# Designing a minibinder for MraZ

The target is the transcriptional regulator MraZ from Planctomycetota, possibly a single domain of it: MLFLGEYEHNLDQKQRLAIPAEIRDSMSKELHGEAFVAAPGANGALWLWPEKTFAQLSARLGQNLLGEEALVQFERLFFSQAARIPLDSAGRVRIPDRLLARYGLTAQVLVLGVRDHLEVVRPEEWRGKQQELQPLEGEIWRRARAALATEPPK

The starting design is a 76-residue minibinder: GDEEEAAAQEEEAEETLEEIEADHAANPGNLDALLLRVFFSFLLNEFKRSKSFAFKRELYKQMMVAAPAFYKKLAQ

Computed backbone of the complex, before any changes:
Amino acid sequence: MLFLGEYEHNLDQKQRLAIPAEIRDSMSKELHGEAFVAAPGANGALWLWPEKTFAQLSARLGQNLLGEEALVQFERLFFSQAARIPLDSAGRVRIPDRLLARYGLTAQVLVLGVRDHLEVVRPEEWRGKQQELQPLEGEIWRRARAALATEPPK
Amino acid sequence: GDEEEAAAQEEEAEETLEEIEADHAANPGNLDALLLRVFFSFLLNEFKRSKSFAFKRELYKQMMVAAPAFYKKLAQ
């Protein structure tokens, strides 16, 4: 599964976000389900996972990484922040108001395809991050090309 | 005091997150590395947001327990 691209979108008056058609077309009900799960992501961002992907992640936390009682409060804090957000017939999801407020998401947002999940970010925050990364672009592309050149045939 | 303790804990957690991010970058297809990055980043964000030193200490404890446990799983 491969989520790609940067999409400038507006939340509508019911706080719904259109999932880009390119993203929806790369999904299958069998592998991804019919919903996203909105949850805390890295760097304090709001991430959207296909529901079946999130189920696999949560099962792994419970079995292998966070099975100890001392980690119960993490599970309560993290999963209570998460929300299953079904795709409607128009390809939109409704992000709960508490999550929008927590991540400062209003009117205009960017939706980023990041391979196996989406990120919903404020445009100004993303532009700041891109400026921070701009001096490193040459190295980033050089390393990516080198990695692809050394991979064996499919 | 409490403020100095929390600042030291935050600094240590930030350094640990840098290691976790480097590990994930070196293992981009590894689901455990991704989960560790998400989990640790979430706890650190909650640590920074909390106004309670008692809660900060609890979050710090969970961060420091989680990182070694995850690294043991990743090494396998």

The site on MraZ is largely hydrophobic. Target helices supply Leu57, Leu61, Phe74, Leu77 and Phe78, strands add Pro40, Ala42, Trp47 and Trp49, and a loop carries Leu65 and Leu66. Its polar residues include Asn43, Arg60 and Arg102. The starting binder lays its second helix across this surface, with some help from its third.

All structures and outcomes here are computed predictions, plausible but never checked by measurement. Each trial mutates the best design so far, called the reference, and is compared with it.

Trial 1. Leu31Pro changes a second-helix leucine that rests against target Leu57 and Arg60, and Ala66Phe changes a third-helix alanine with no stable target contact. The pair comes out ahead in the prediction and becomes the reference. Binder Phe66 reaches target Leu66 and Phe74, while Pro31 keeps only the arginine contact. Covering more hydrophobic surface probably outweighs the losses, which include the hydrogen bond from binder Ser41 to the backbone of target Asn43, though neither mutation is tested alone.

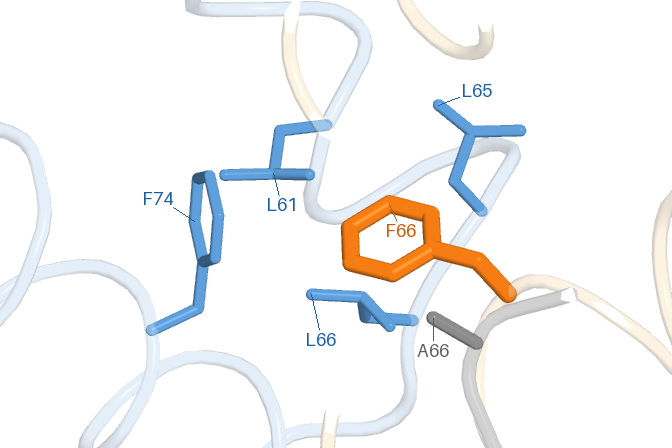
Ala66Phe is shown with the old side chain in gray, the new one in orange, and target Leu61, Leu65, Leu66 and Phe74 in blue. Here and below, any dashes link polar atoms that lie close in one sampled model; the text counts only contacts that most of the models share.

Trial 2. Asp32Ala and Asn45Leu both fall in the second helix, where the aspartate forms a salt bridge with target Arg60 and the asparagine grazes target Gly44. This design comes out behind in the prediction and is set aside. It cannot be placed on the target with confidence, so its contacts are unknown. Removing the charge that pairs with the arginine is a plausible cause.

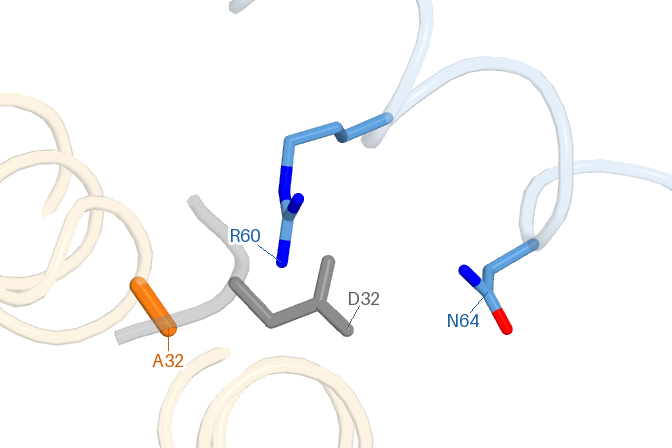
Asp32Ala is shown near target Arg60 and Asn64.

Trial 3. Arg37Tyr replaces a second-helix arginine lying against target Ala42, and Gln62Leu replaces a third-helix glutamine that brushes target Ala70, Gln73 and Phe74. The prediction puts the design ahead, and both mutations carry forward. The tyrosine keeps the old contact and adds a hydrogen bond to target Asn43, while the leucine settles against target Ala70 and Gln73. The gain could come from the new bond, the closer nonpolar fit, or both.

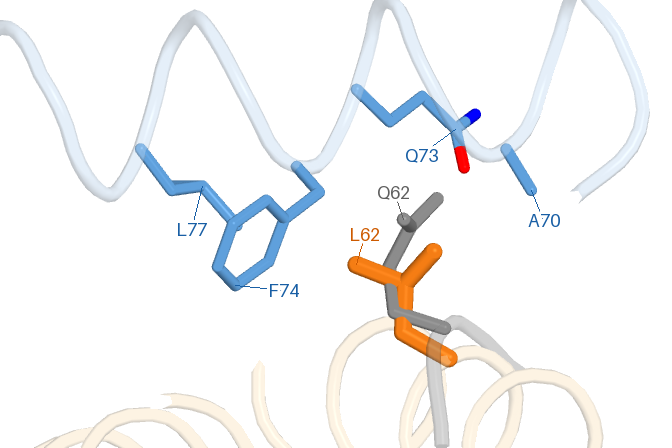
Gln62Leu appears beside target Ala70, Gln73, Phe74 and Leu77.

Trial 4. Ala26Glu alters a first-helix residue in faint contact with target Ala147, and Asn27Phe alters the adjacent loop residue, which has no regular partner on the target. The result comes out about level in the prediction, so the reference stands. Neither new side chain engages MraZ consistently, which may be why an added charge and a ring matter so little.

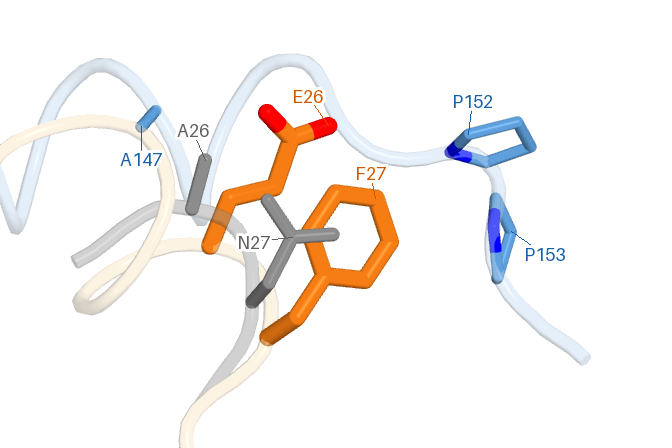
Ala26Glu and Asn27Phe are drawn with target Ala147, Pro152 and Pro153.

Trial 5. Leu17Phe in the first helix and Leu36Phe in the second enlarge two leucines that make no lasting target contact. Together they come out ahead in the prediction and join the reference. Binder Phe36 meets target Leu65, and binder Phe17 just reaches target Asn43. Nearby, binder Leu35 gains target Leu65, binder Val65 gains target Ala70, and binder Leu34 trades target Trp47 for Leu57. Better coverage of the target's hydrophobic loop is a likely explanation.

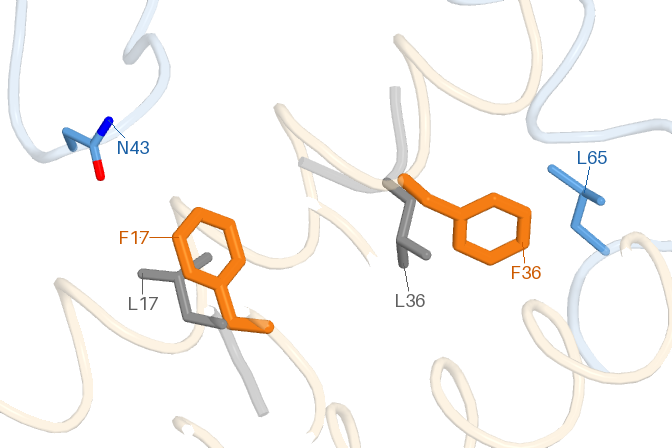
Leu36Phe and Leu17Phe are shown with target Leu65 and Asn43.

Trial 6. Ala22Glu in the first helix and Lys73Ser in the third change residues with no persistent hold on the target. In the prediction they come out behind, and neither is kept. The glutamate skims target Arg143, and the serine finds no partner. Contacts grow around target Gly41 and Asn43, but those just gained by binder Leu34, Leu35 and Val65 disappear, suggesting an unfavorable shift in how the binder sits.

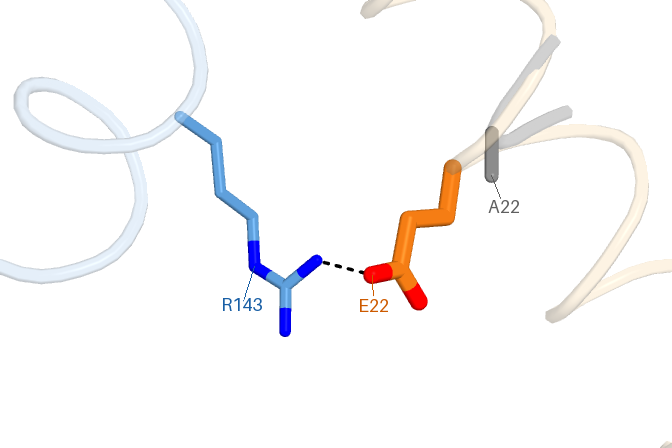
Ala22Glu is drawn near target Arg143.

Trial 7. Phe39Val shrinks a second-helix ring nestled among target Leu61, Phe74 and Phe78, while Val65Trp enlarges a third-helix residue touching target Leu66 and Ala70. The design lands far behind in the prediction and is dropped. Binder Val39 retains only target Phe74, and the tryptophan lies against target Gly67 and Ala70. The missing ring probably leaves a hydrophobic gap, although the tryptophan's bulk could also contribute.

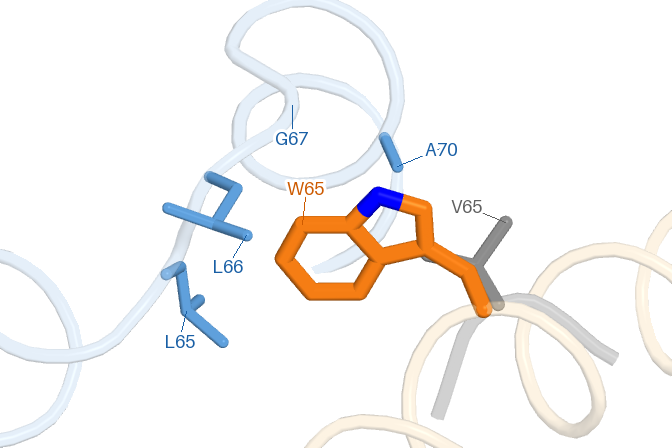
Val65Trp appears with target Leu65, Leu66, Gly67 and Ala70.

Trial 8. Glu21Asp shortens a first-helix residue that grazes target Asn43, and Leu62Val shortens the leucine set against target Ala70 and Gln73. The prediction places this pair far behind the reference. The aspartate loses touch, and the valine swaps the leucine's partners for target Phe74, which binder Phe42 no longer contacts. Valine branches close to the backbone and suits helices less well, so it may disturb the local fit.

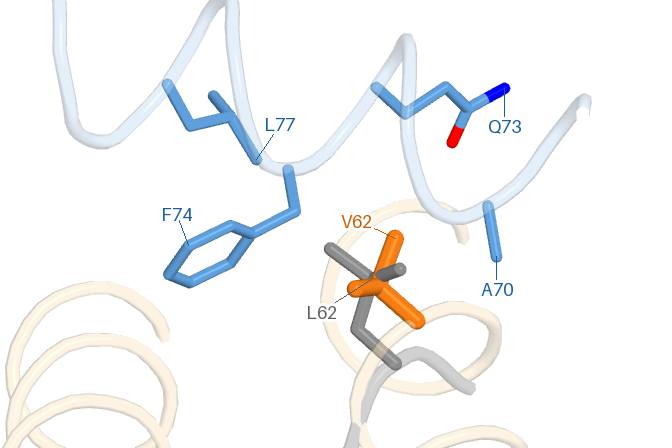
Leu62Val is shown among target Ala70, Gln73, Phe74 and Leu77.

Trial 9. Phe36Ile replaces the ring resting on target Leu65, and Leu59Asn replaces a third-helix leucine lightly touching target Leu77. This variant comes out far behind in the prediction and is discarded. Neither new residue holds a target contact, although binder Val38 and Leu62 pick up target Gly41 and Phe74, respectively. Isoleucine may lack the reach needed for the loop, and asparagine may weaken the third helix.

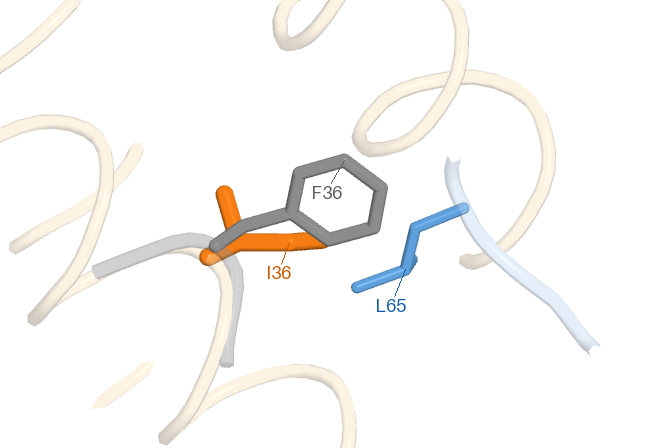
Phe36Ile is drawn with target Leu65.

Trial 10. Glu46Tyr changes the second-helix glutamate that forms a salt bridge with target Arg102, and Ala69Val changes a third-helix alanine brushing target Leu65. The two come out behind in the prediction, leaving the reference unchanged. The valine sits more firmly against its partner, but the tyrosine only skims target Leu77, Gln81 and Arg102. The extra nonpolar contact apparently fails to repay the lost charge pair.

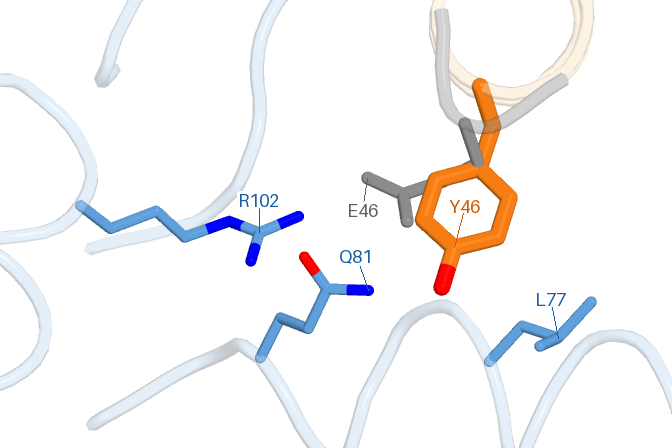
Glu46Tyr appears near target Leu77, Gln81 and Arg102.

Trial 11. Pro31Asp replaces the proline lying against target Arg60, and Asn45Ser trims a residue in marginal contact with target Gly44 and Arg102. The prediction has this design behind, so it is not kept. The aspartate merely grazes target Leu57 and Arg60, and the serine stays faintly in touch with target Arg102. No new salt bridge appears, so the acid may give up the proline's contact for little return.

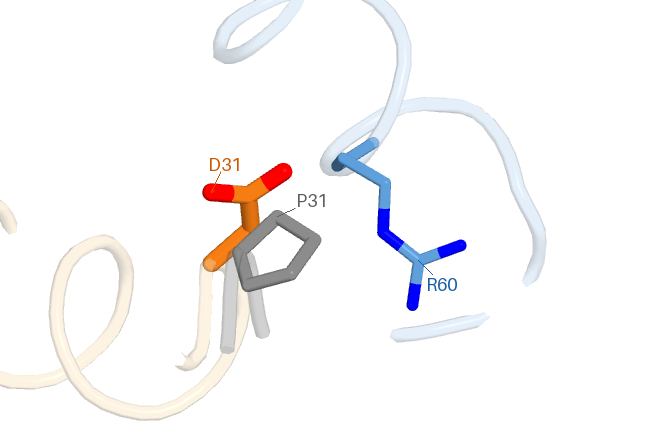
Pro31Asp is shown beside target Arg60.

Trial 12. Pro31Trp puts a large ring where proline meets target Arg60, and Leu62Asn puts a polar group where leucine meets target Ala70 and Gln73. The combination comes out far behind in the prediction and is dropped. The tryptophan spreads over target Thr53, Gln56, Leu57 and Arg60, while the asparagine makes only glancing contacts. Loosening at binder position 62 would fit trial 8, but the tryptophan may carry its own cost.

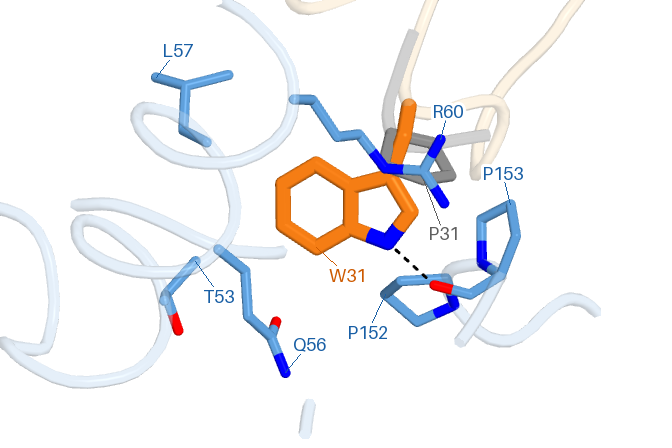
Pro31Trp is drawn with target residues including Thr53, Gln56, Leu57 and Arg60.

Trial 13. Pro28Tyr changes a loop proline that just reaches target Arg115, and Phe66Gln changes the ring covering target Leu66 and Phe74. In the prediction, the design falls far behind the reference. The tyrosine leans on the arginine, but the glutamine only brushes target Ala70. Binder Leu35 and Phe36 also lose target Leu65, and binder Tyr37 loses its hydrogen bond. Alongside trial 1, this suggests that binder Phe66 supports the surrounding interface.

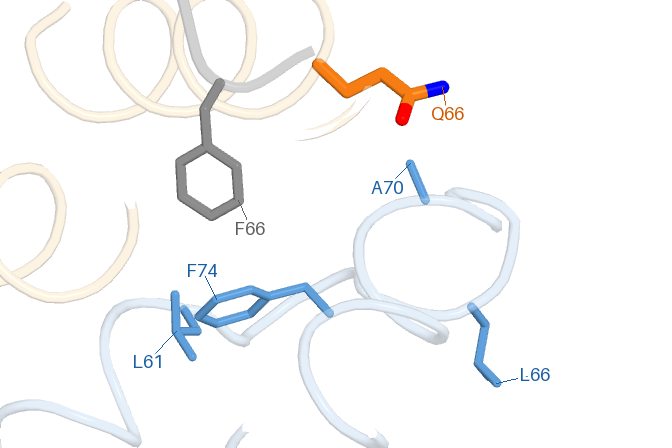
Phe66Gln appears among target Leu61, Leu66, Ala70 and Phe74.

Trial 14. Leu35Lys and Ser41Asp add charges to the second helix. The leucine contacts target Leu57, Arg60, Leu61 and Leu65, while the serine touches target Ala42 and has regained its hydrogen bond to the backbone of target Asn43. The pair comes out far behind in the prediction and is set aside. The lysine keeps only target Leu57 and Leu61, the aspartate loses the hydrogen bond, and other contacts along the helix vanish. Both charges probably fit poorly, with the lysine entering a hydrophobic patch beside an arginine.

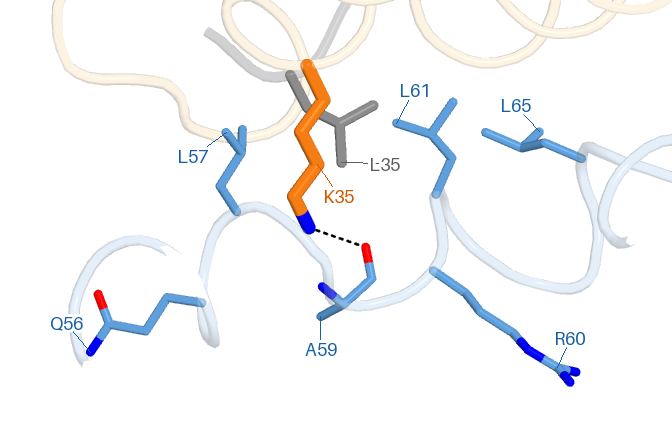
Leu35Lys is shown with target residues including Leu57, Arg60, Leu61 and Leu65.

Trial 15. Phe39Leu replaces the ring touching target Leu61, Phe74 and Phe78, and Ser41Ala removes the hydroxyl from the serine bonded to the backbone of target Asn43. The prediction leaves this design far behind the reference. The leucine keeps the same partners and the alanine still meets target Ala42, but the hydrogen bond is gone. That bond may matter considerably, or leucine may fill the space less completely than phenylalanine.

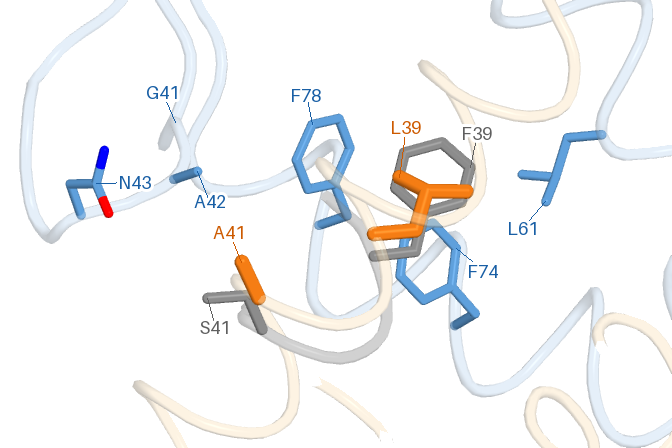
Phe39Leu and Ser41Ala are drawn with target Gly41, Ala42, Asn43, Leu61, Phe74 and Phe78.

Trial 16. Phe36Leu changes the ring on target Leu65, and Phe42Tyr adds a hydroxyl to a second-helix ring surrounded by target Pro40, Phe74, Leu77 and Phe78. They come out far behind in the prediction, and neither carries forward. The leucine preserves the loop contact. The tyrosine gains a hydrogen bond to the backbone of target Leu77 but loses target Phe74, so accommodating the hydroxyl may pull the ring out of position.

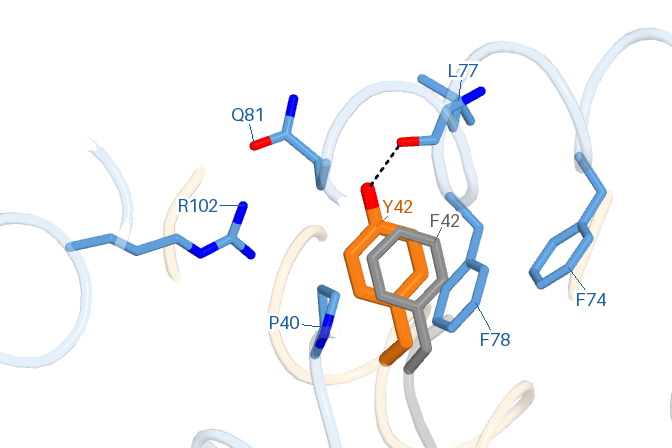
Phe42Tyr appears with target residues including Pro40, Phe74, Leu77 and Phe78.

Trial 17. Leu34Met and Val38Lys alter the second helix, where the leucine touches target Trp49 and Leu57 and the valine touches target Trp47. This variant ends up far behind in the prediction and is discarded. The lysine runs along both tryptophans, forming a salt bridge with target Asp116 and a hydrogen bond to target His117. However, the methionine only grazes target Arg115, binder Ser41 loses its contacts, and binder Leu35 loses target Leu65. Those losses seem to outweigh the new polar bonds.

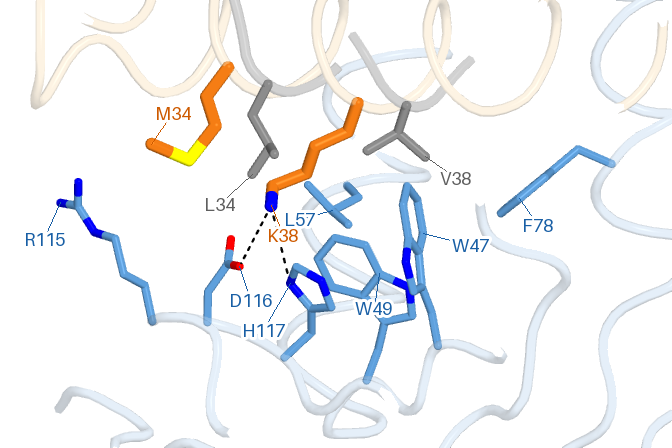
Val38Lys and Leu34Met are shown with target residues including Trp47, Trp49, Arg115, Asp116 and His117.

Trial 18. Phe36Leu again replaces the ring on target Leu65, now with Phe42Ile at the position contacting target Pro40, Phe74, Leu77 and Phe78. The prediction puts the design far behind, and the reference holds. The isoleucine keeps only target Pro40 and Phe78, and this time the leucine has no stable partner. Isoleucine probably underfills the pocket, but trial 16 shares Phe36Leu, so neither result can be pinned on binder position 42 alone.

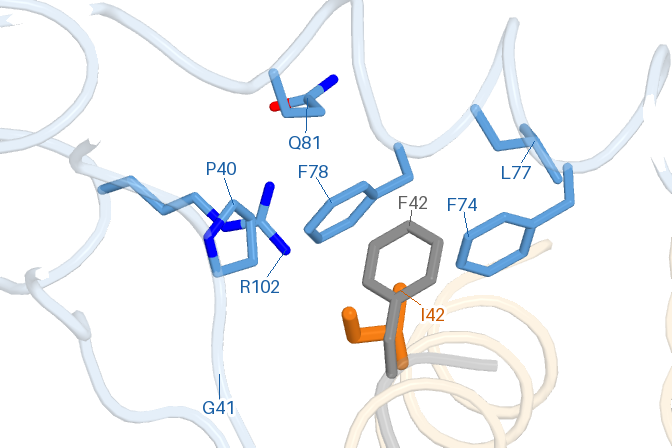
Phe42Ile is drawn with target residues including Pro40, Phe74, Leu77 and Phe78.

The best design overall is the one from trial 5, carrying Leu17Phe, Leu31Pro, Leu36Phe, Arg37Tyr, Gln62Leu and Ala66Phe. It comes out far ahead of the start in the prediction, and its interface is modelled with confidence.

Its sequence is: GDEEEAAAQEEEAEETFEEIEADHAANPGNPDALLFYVFFSFLLNEFKRSKSFAFKRELYKLMMVFAPAFYKKLAQ

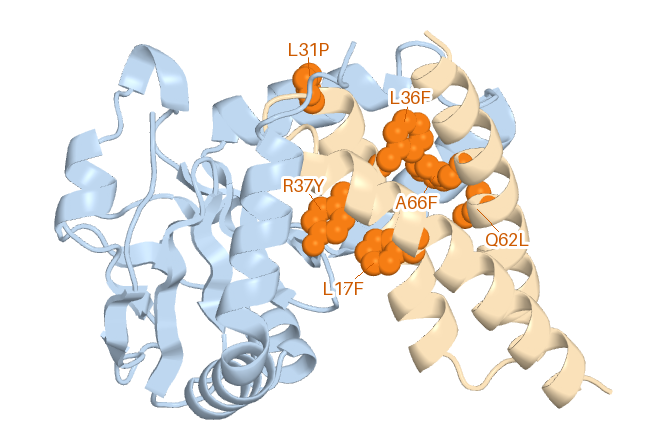
The final complex is shown with the target in pale blue, the binder in pale orange, and side chains that differ from the start as orange spheres.

What does MraZ want from a binder? Because mutations come in pairs, the lessons for single positions are inferences. The predictions favor a hydrophobic face on the binder's second helix, with Phe39 and Phe42 against target Phe74 and Phe78, Leu35 and Phe36 covering target Leu65, and Leu34 and Val38 beside the target's tryptophans. On the third helix, they favor leucine at position 62 against target Ala70 and Gln73, and phenylalanine at 66 against target Leu66 and Phe74.

Around that core, the favored polar groups have specific partners. Acids at binder positions 32 and 46 pair with target Arg60 and Arg102, while binder Tyr37 and Ser41 form hydrogen bonds with target Asn43. The predictions disfavor designs that remove these groups, shrink the core rings, or put polar or charged side chains on the hydrophobic face, even when a new bond or contact appears in return.